# Mutating a nanobody against the exodeoxyribonuclease 7 small subunit

The target, the small subunit of exodeoxyribonuclease 7 from Bacillota: MTFEQNLKKLEQIADKMEDKDTSLDEGLKLFDEGVKLAEECMKKLEESSGKVTELSERLEKLRISDGEDGGE

The starting binder, a 123-residue nanobody: QVQLVESGGGLVQAGGSLRLSCAASGRTIRYYAVGWFRQAPGKERESVAAIRSSGGSTHYADSVKGRFTISRDNSKNTVYLQMNSLKPEDTAVYYCAAGIALRLTREEFYAYWGQGTQVTVSS

Co-folded model of the target and the binder:
Amino acid sequence: MTFEQNLKKLEQIADKMEDKDTSLDEGLKLFDEGVKLAEECMKKLEESSGKVTELSERLEKLRISDGEDGGE
Amino acid sequence: QVQLVESGGGLVQAGGSLRLSCAASGRTIRYYAVGWFRQAPGKERESVAAIRSSGGSTHYADSVKGRFTISRDNSKNTVYLQMNSLKPEDTAVYYCAAGIALRLTREEFYAYWGQGTQVTVSS
């Protein structure tokens, strides 16, 4: 997928996560997919792997906190 | 690398208005979501407003809806926060942040941060 397609997909995932009809299980799967897309988009935009690594570490801590993404 | 610099803060009377600017340099921010966060003394930093790269999708904290407006001007590599009907409770350091954000309110998605600008609203 192109970078612009990945960015658009990320926004669609974000919208679906906020949908009141989205189940907890679906929301967790959407979050995992969205994090991967965010990392891919960030990688394409950044020359420094340090910034991407820092992002990945912060986002992994969100997953480890048992899906406590804050629901926000 | 992107550097973000906030400006437009200051002291204002309750009911007044301020416009904050977040100027980016080094690289275009057109592909990044941009968020404004604020931190009052002794409180955790909180999301205030955010705007996606598309420019049409925005988020506002409930406490500022109807009073604050976020906008972006990609030709100037700048994002604005128009703050109207200011209240003493809006007193805080305001930070601009940019990143590829799945969730607009989550600080963890924002890779670049400004140093902050103080907003003080007197009663």
């Amino acid at each position: 997928m192109t970078f612009e397609q990945n960015l658009k997909k990320l926004e669609q995932i974000a919208d679906k996560m906020e949908d009141k009809d989205t189940s907890l299980d679906e929301g967790l799967k959407l979050f995992d997919e969205g994090v991967k897309l965010a990392e891919e988009c960030m990688k394409k935009l950044e020359e420094s792997s340090g910034k991407v690594t820092e992002l990945s570490e912060r986002l992994e801590k969100l997953r480890i906190s048992d899906g406590e993404d804050g629901g926000e | 690398q992107v550097q973000l610099v906030e400006s437009g803060g200051g002291l204002v009377q309750a009911g007044g208005s301020l416009r904050l600017s977040c100027a980016a340099s080094g690289r275009t921010i057109r592909y990044y979501a941009v968020g404004w966060f604020r931190q009052a003394p002794g409180k955790e930093r909180e999301s205030v407003a955010a705007i996606r790269s598309s420019g049409g999708s925005t988020h506002y904290a409930d406490s500022v809806k109807g009073r604050f407006t976020i906008s972006r001007d990609n030709s100037k590599n700048t994002v604005y926060l128009q703050m109207n009907s200011l209240k003493p409770e809006d007193t805080a350091v305001y930070y601009c942040a940019a990143g590829i954000a799945l969730r607009l309110t989550r600080e963890e998605f924002y890779a670049y941060w400004g140093q902050g600008t103080q907003v003080t609203v007197s009663s």

The site is largely helical and hydrophobic. In the starting design, CDR3 covers it with L102, against target L10, I13, A14, M17, F31 and G34, and with I100, against target A38, C41, M42 and L45. CDR1 meets the target around F3, L7, L45 and E46, and CDR2 meets target E11. Later CDR3 residues reach the target's C-terminal stretch, from K51 to D69.

All structures and binding effects here are computed, not measured, and may be mistaken. Numbering is sequential along each chain rather than by an antibody scheme, and every mutation is in the binder.

## 1. L102W

As a variant of the starting design, L102W is predicted to be a far weaker binder. The leucine sits among target L10, A14, M17 and F31, and with tryptophan no reliable complex emerges. The larger, rigid ring may not fit with the loops as they stand.

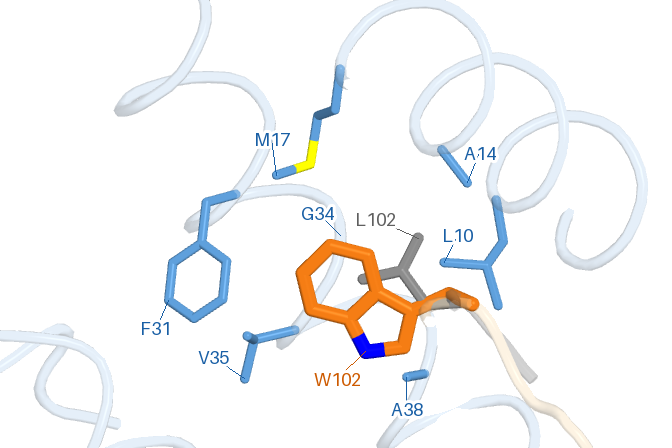
L102W, with the old side chain in gray, the new one in orange and target residues, including L10, M17 and F31, in blue. Here and below, any dashes link polar atoms that lie close in one sampled model; the text counts only contacts that most of the models share.

## 2. A101R/L102N

With A101R/L102N in place, the target is expected to be engaged far worse than by the starting design. A101 only grazes target L10, while L102 fills the hydrophobic patch. The mutant has no dependable pose. Putting a charge and a polar amide against this surface is probably costly, though their effects cannot be separated.

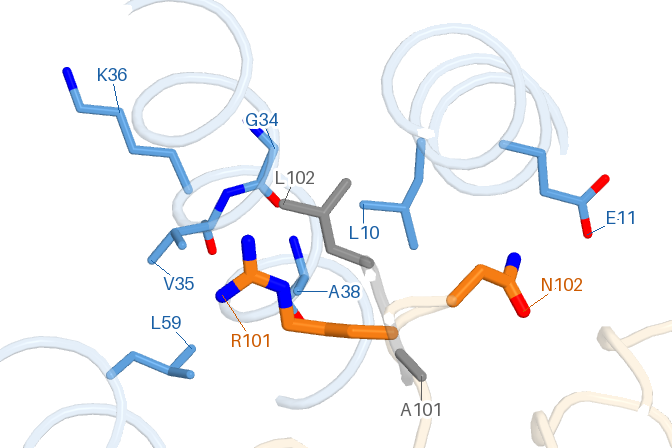
A101R/L102N laid onto the earlier pose, near target L10, E11, V35 and A38.

## 3. Y32L/L102W

Y32L/L102W is predicted to lower affinity sharply. In CDR1, Y32 lies against target L45 and hydrogen-bonds to target E46, a bond leucine cannot make. As with L102W alone, no convincing complex forms, so shrinking position 32 does not rescue tryptophan in the starting design.

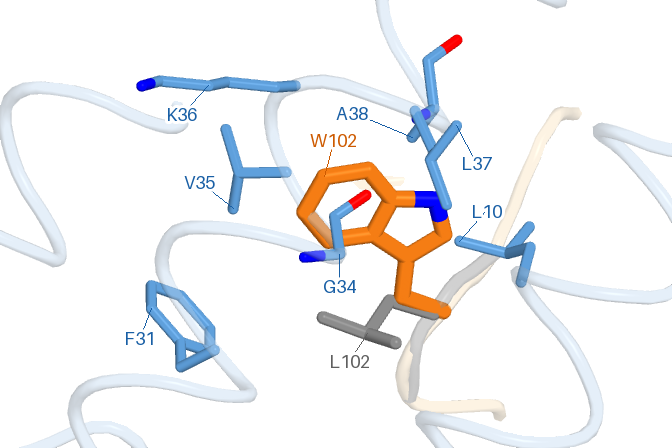
L102W from this mutant, laid onto the earlier pose near target L10, F31, V35 and A38.

## 4. R103F

R103F strengthens predicted binding. The arginine touches target M17 and forms a salt bridge with target D69. Phenylalanine gives up the bridge, keeps M17 and adds target F31, while binder Y110 gains a backbone hydrogen bond to target R58. Extending the hydrophobic cover beside L102 appears to be worth more than the charge pair. R103F is carried forward.

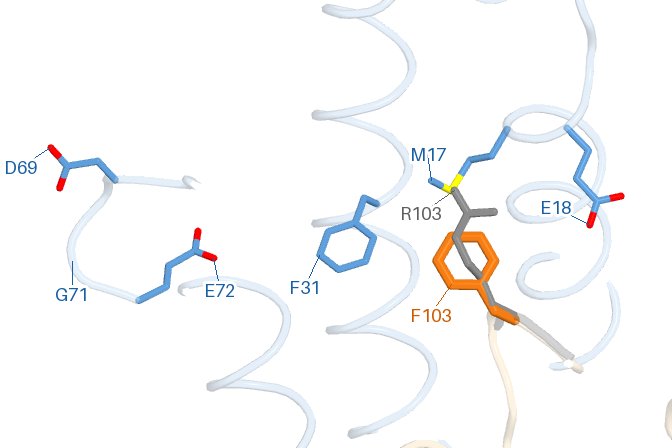
R103F with target M17, E18, F31 and D69.

## 5. Y32E/I100S

Y32E/I100S is modelled as a far weaker binder than the best design so far, and its placement is unresolved. Y32 had contacted target M42, L45 and E46, and I100 target L7, A38, C41, M42 and L45. Serine offers little to that nonpolar surface, and glutamate could repel target E46. Either or both may be responsible.

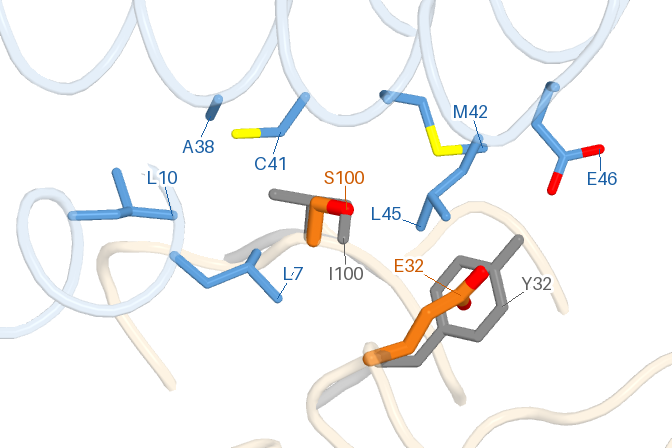
Y32E/I100S laid onto the earlier pose, near target A38, M42, L45 and E46.

## 6. S53W

With S53W, the model has the target engaged worse than by the best design so far. This CDR2 serine only brushes target L7, whereas tryptophan lies against target E4, L7 and K8. However, hydrogen bonds from binder R27 to the target L45 backbone and from binder Y110 to target R58 disappear. The added bulk may unsettle the rest of the interface.

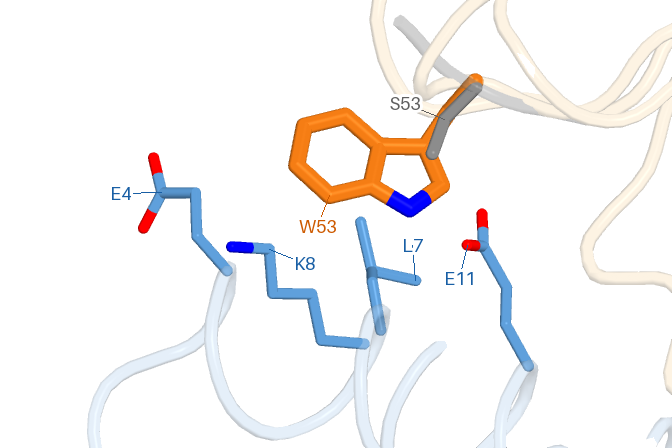
S53W with target E4, L7, K8 and E11.

## 7. R27S/F109T

R27S/F109T is computed to be strongly affinity-lowering. In CDR1, serine loses the arginine's salt bridge to target E46 and its hydrogen bond to the target L45 backbone. In CDR3, F109 had covered target A38, L59 and L62, but threonine just skims target L55. Binder L102 also loses target I13. New CDR2 bonds to target E11 and D15 apparently cannot make up for these losses.

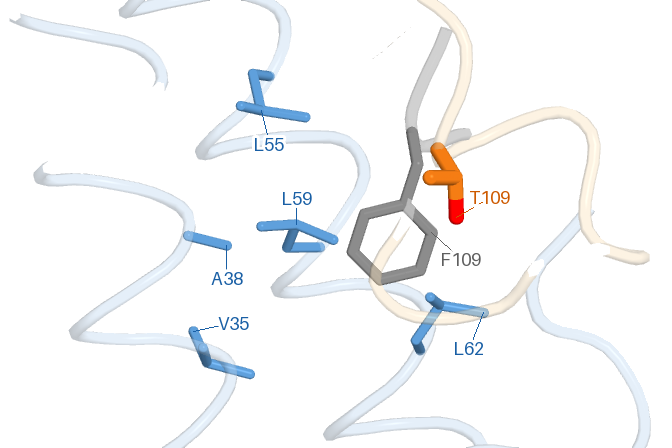
F109T with target A38, L55, L59 and L62.

## 8. A101P/F103M

A101P/F103M improves predicted binding over the best design so far. Proline, like alanine, makes only slight contact with target L10, and methionine keeps target F31 but loses M17. Binder F109 gains target F31, while binder I100 loses target A38 and binder Y112 loses target M42.

These contacts do not explain the gain. Proline may stiffen CDR3, or methionine may fit more easily, but neither is tested alone. Both are carried forward.

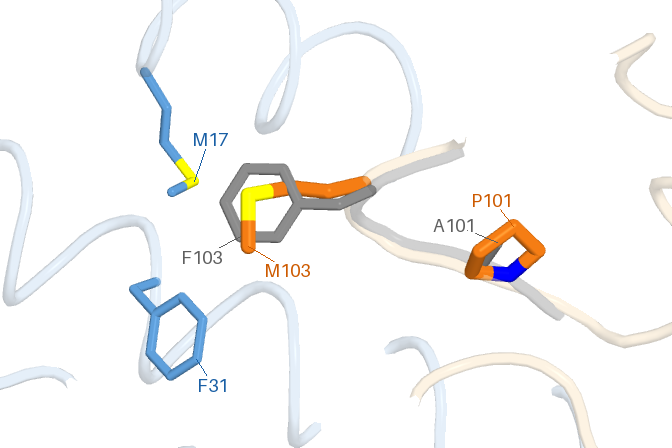
A101P/F103M with target M17 and F31.

## 9. Y31N

Y31N is expected to be a much weaker binder than the best design so far. The CDR1 tyrosine rests against target F3, E4 and L45 and hydrogen-bonds to E4. With asparagine the model finds no trustworthy pose, which suggests that a small polar group cannot replace the ring's broad contact.

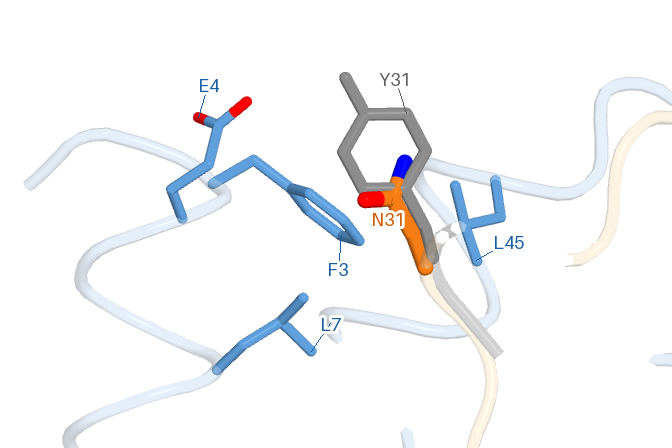
Y31N laid onto the earlier pose, near target F3, E4, L7 and L45.

## 10. R30S/Y32L

With R30S/Y32L in place, predicted engagement is far worse than for the best design so far, and the docking is uncertain. R30 has no lasting contact with the target, while Y32 touches target M42 and L45 and bonds to E46. Losing the tyrosine is the more obvious cost in this pose, but an indirect role for R30 remains possible.

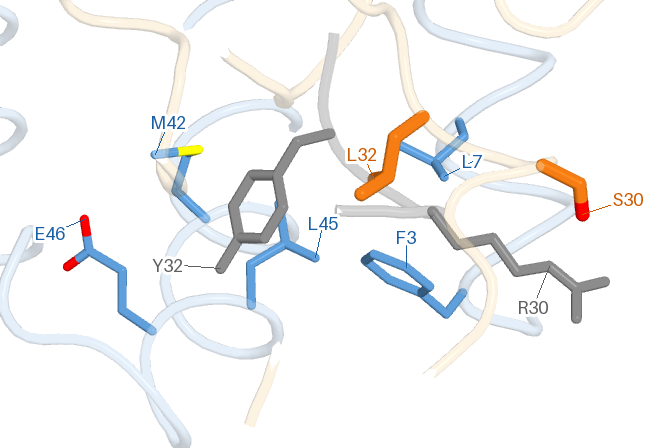
R30S/Y32L with target F3, M42, L45 and E46.

## 11. Y31W/Y32L

Y31W/Y32L is predicted to reduce affinity severely, again without a reliable complex. It removes both CDR1 hydroxyls, which had bonded to target E4 and E46, and reshapes the surface facing target L45. Keeping an aromatic ring at binder position 31 is not enough in this pairing.

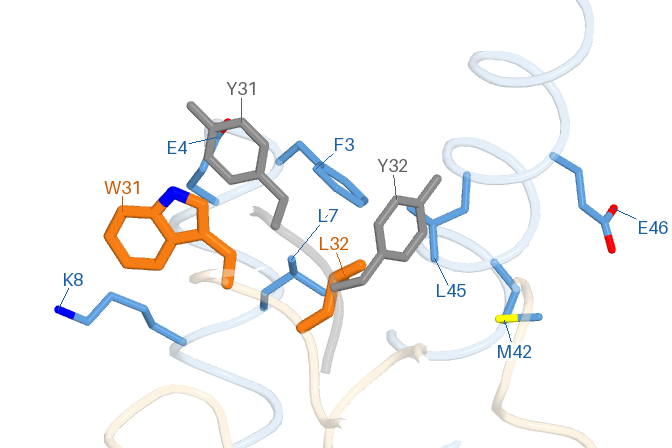
Y31W/Y32L with target F3, E4, L45 and E46.

## 12. L102I/Y110M

L102I/Y110M greatly weakens modelled binding and leaves no well-defined pose. Isoleucine is as hydrophobic as leucine but branches nearer the backbone, which may suit the patch around target L10, A14 and M17 poorly. Y110 had bonded to target R58 through the backbone, which methionine could do in principle, but its share of the loss is unknown.

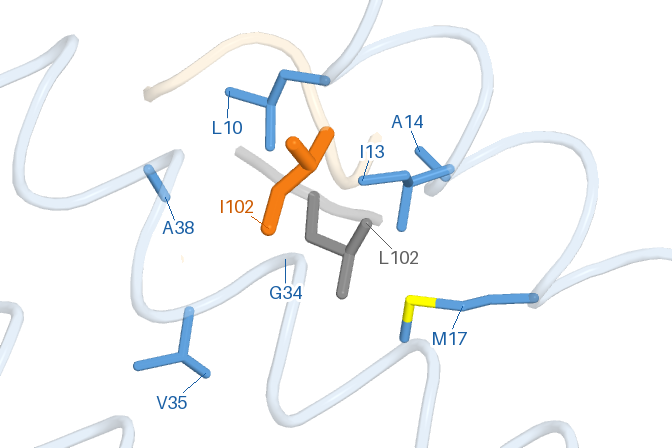
L102I with target L10, I13, A14 and M17.

## 13. L102W

As a variant of the best design so far, which now carries P101 and M103, L102W is predicted to be a weaker binder. This time it does dock, in a shifted pose. Tryptophan keeps most of leucine's partners, loses target F31 and adds target V35 and A38.

Binder Y31 gives up target F3, L45 and its bond to E4, and picks up K8. Binder Y32 gains target L7, and binder R52 forms a salt bridge with target D15. The ring seems to fit, but at a cost to CDR1.

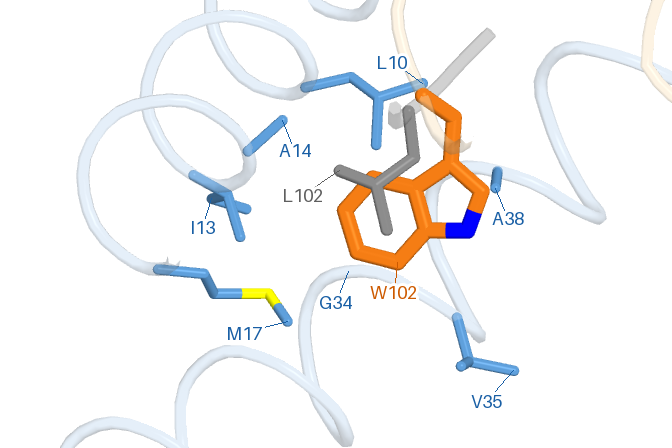
L102W with target L10, M17, V35 and A38.

## 14. R52Y/S53N

With R52Y/S53N, the target is expected to be engaged far worse than by the best design so far. R52 lies against target E11, S53 lightly touches target L7, and the mutant cannot be placed with confidence. Removing a positive charge from this acidic region is a plausible cause, although the larger residue at 53 could also contribute.

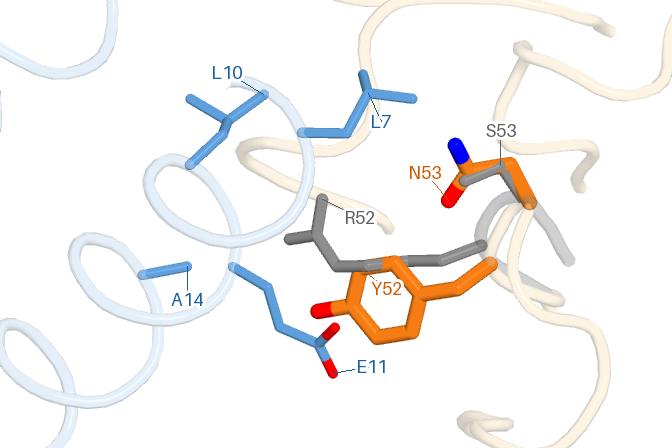
R52Y/S53N laid onto the earlier pose, near target L7, L10, E11 and A14.

## 15. Y32L/L102W

Y32L/L102W is predicted to enhance affinity over the best design so far. The pose shifts, and tryptophan holds all of leucine's partners, including target F31, while adding target V35 and A38. L32 keeps target L45 but lacks tyrosine's contacts with M42 and E46. Binder Y31 trades target F3, L45 and its E4 bond for K8, binder R27 bonds to target S48, and binder R52 pairs with target D15.

Mutant 13 differs only at position 32, so Y32L is what turns that loss into a gain, perhaps by letting the shifted binder settle. The same pair fares very poorly in mutant 3, so it also depends on P101, M103 or both. Y32L/L102W is carried forward.

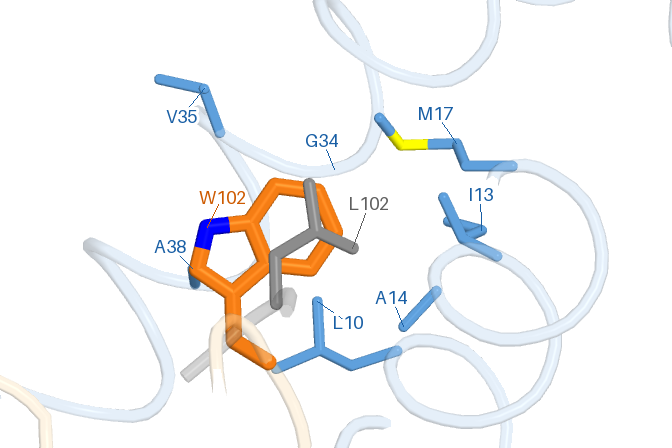
L102W in this mutant, with target L10, A14, M17, V35 and A38.

## 16. Y110F

Y110F weakens predicted binding relative to the best design so far. Only a hydroxyl is removed from this CDR3 residue, and both rings make just marginal contact with target M42. The contacts offer no explanation.

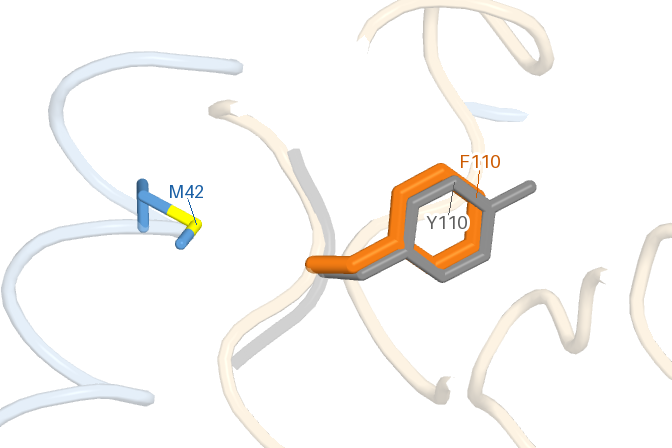
Y110F with target M42.

## 17. A111I

A111I is modelled as a weaker binder than the best design so far. The CDR3 alanine sits against target L45. Isoleucine keeps that contact and adds target E46, but binder M103 loses target F31. The extra bulk may nudge the loop away from the far end of the site.

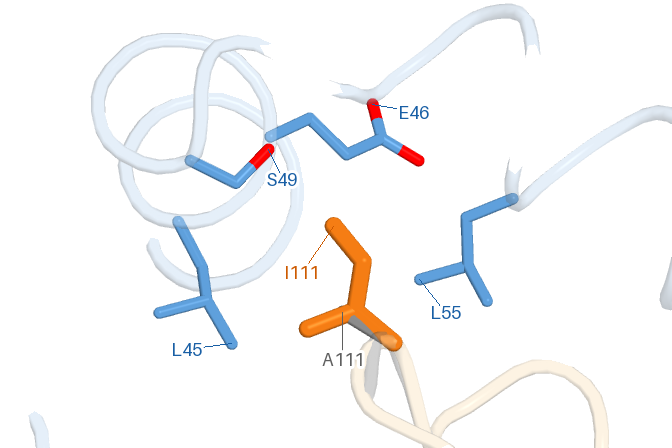
A111I, with the old binder laid onto the new pose, near target L45, E46, S49 and L55.

## 18. Y31S/W102L

With Y31S/W102L in place, computed engagement is far worse than for the best design so far. Serine only grazes target E4 and L7, where tyrosine had covered both along with K8. Leucine retains just target L10, G34 and V35 from tryptophan's footprint.

Binder R27 loses its bond to target S48, and binder R52 and S57 lose target D15. Binder E108 and F109 gain contacts around target A38, R58 and L59, but these do not appear to offset shrinking both aromatic residues at once.

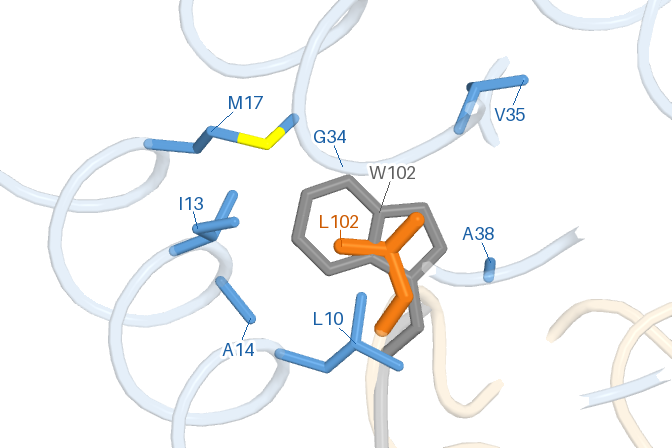
W102L, with the old binder laid onto the new pose, near target L10, A14, M17 and V35.

## The final design

The best design overall is mutant 15, which carries Y32L/A101P/L102W/R103M. It is predicted to bind far better than the starting design, with a confidently modelled interface.

Its sequence: QVQLVESGGGLVQAGGSLRLSCAASGRTIRYLAVGWFRQAPGKERESVAAIRSSGGSTHYADSVKGRFTISRDNSKNTVYLQMNSLKPEDTAVYYCAAGIPWMLTREEFYAYWGQGTQVTVSS

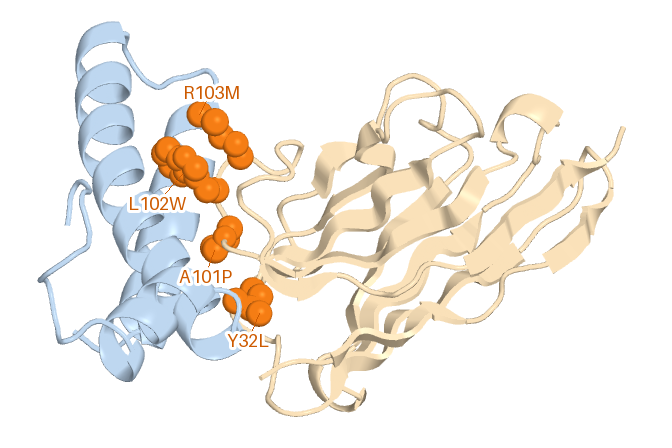
The final complex, with the target in pale blue, the binder in pale orange and the side chains that differ from the start as orange spheres.

## What this target wants

The predictions favor a hydrophobic CDR3 core. Binder W102 spans the target from L10 and M17 to F31 and A38, with I100 against target L7, L10, A38, C41 and M42, and P101 against target L7, L10 and E11. At binder position 103, a nonpolar residue facing target F31 is preferred to arginine. Tryptophan at 102 is favored only in the company of L32, P101 and M103, so these are best kept as a set. With Y32 retained, leucine does better at 102.

Around that core, the predictions favor tyrosine at binder position 31, against target E4, L7 and K8. Binder L32, A111 and Y112 cover target L45, and binder R27 bonds to target S48. CDR2 supplies polar partners for the acidic edge: R52 pairs with target D15 and E18, while S53, S54 and S57 bond to target E11 or D15. Several of these residues are changed only in pairs or not at all, so their individual importance is less certain.

The predictions argue against asparagine at binder position 31, tryptophan at 53, isoleucine at 111 and removal of the Y110 hydroxyl. Double mutants that put polar residues at 100–102, or remove R27 or R52, also fare poorly. Extra local contact is no guarantee of a gain, since S53W and A111I both add some while the interface loses contact elsewhere.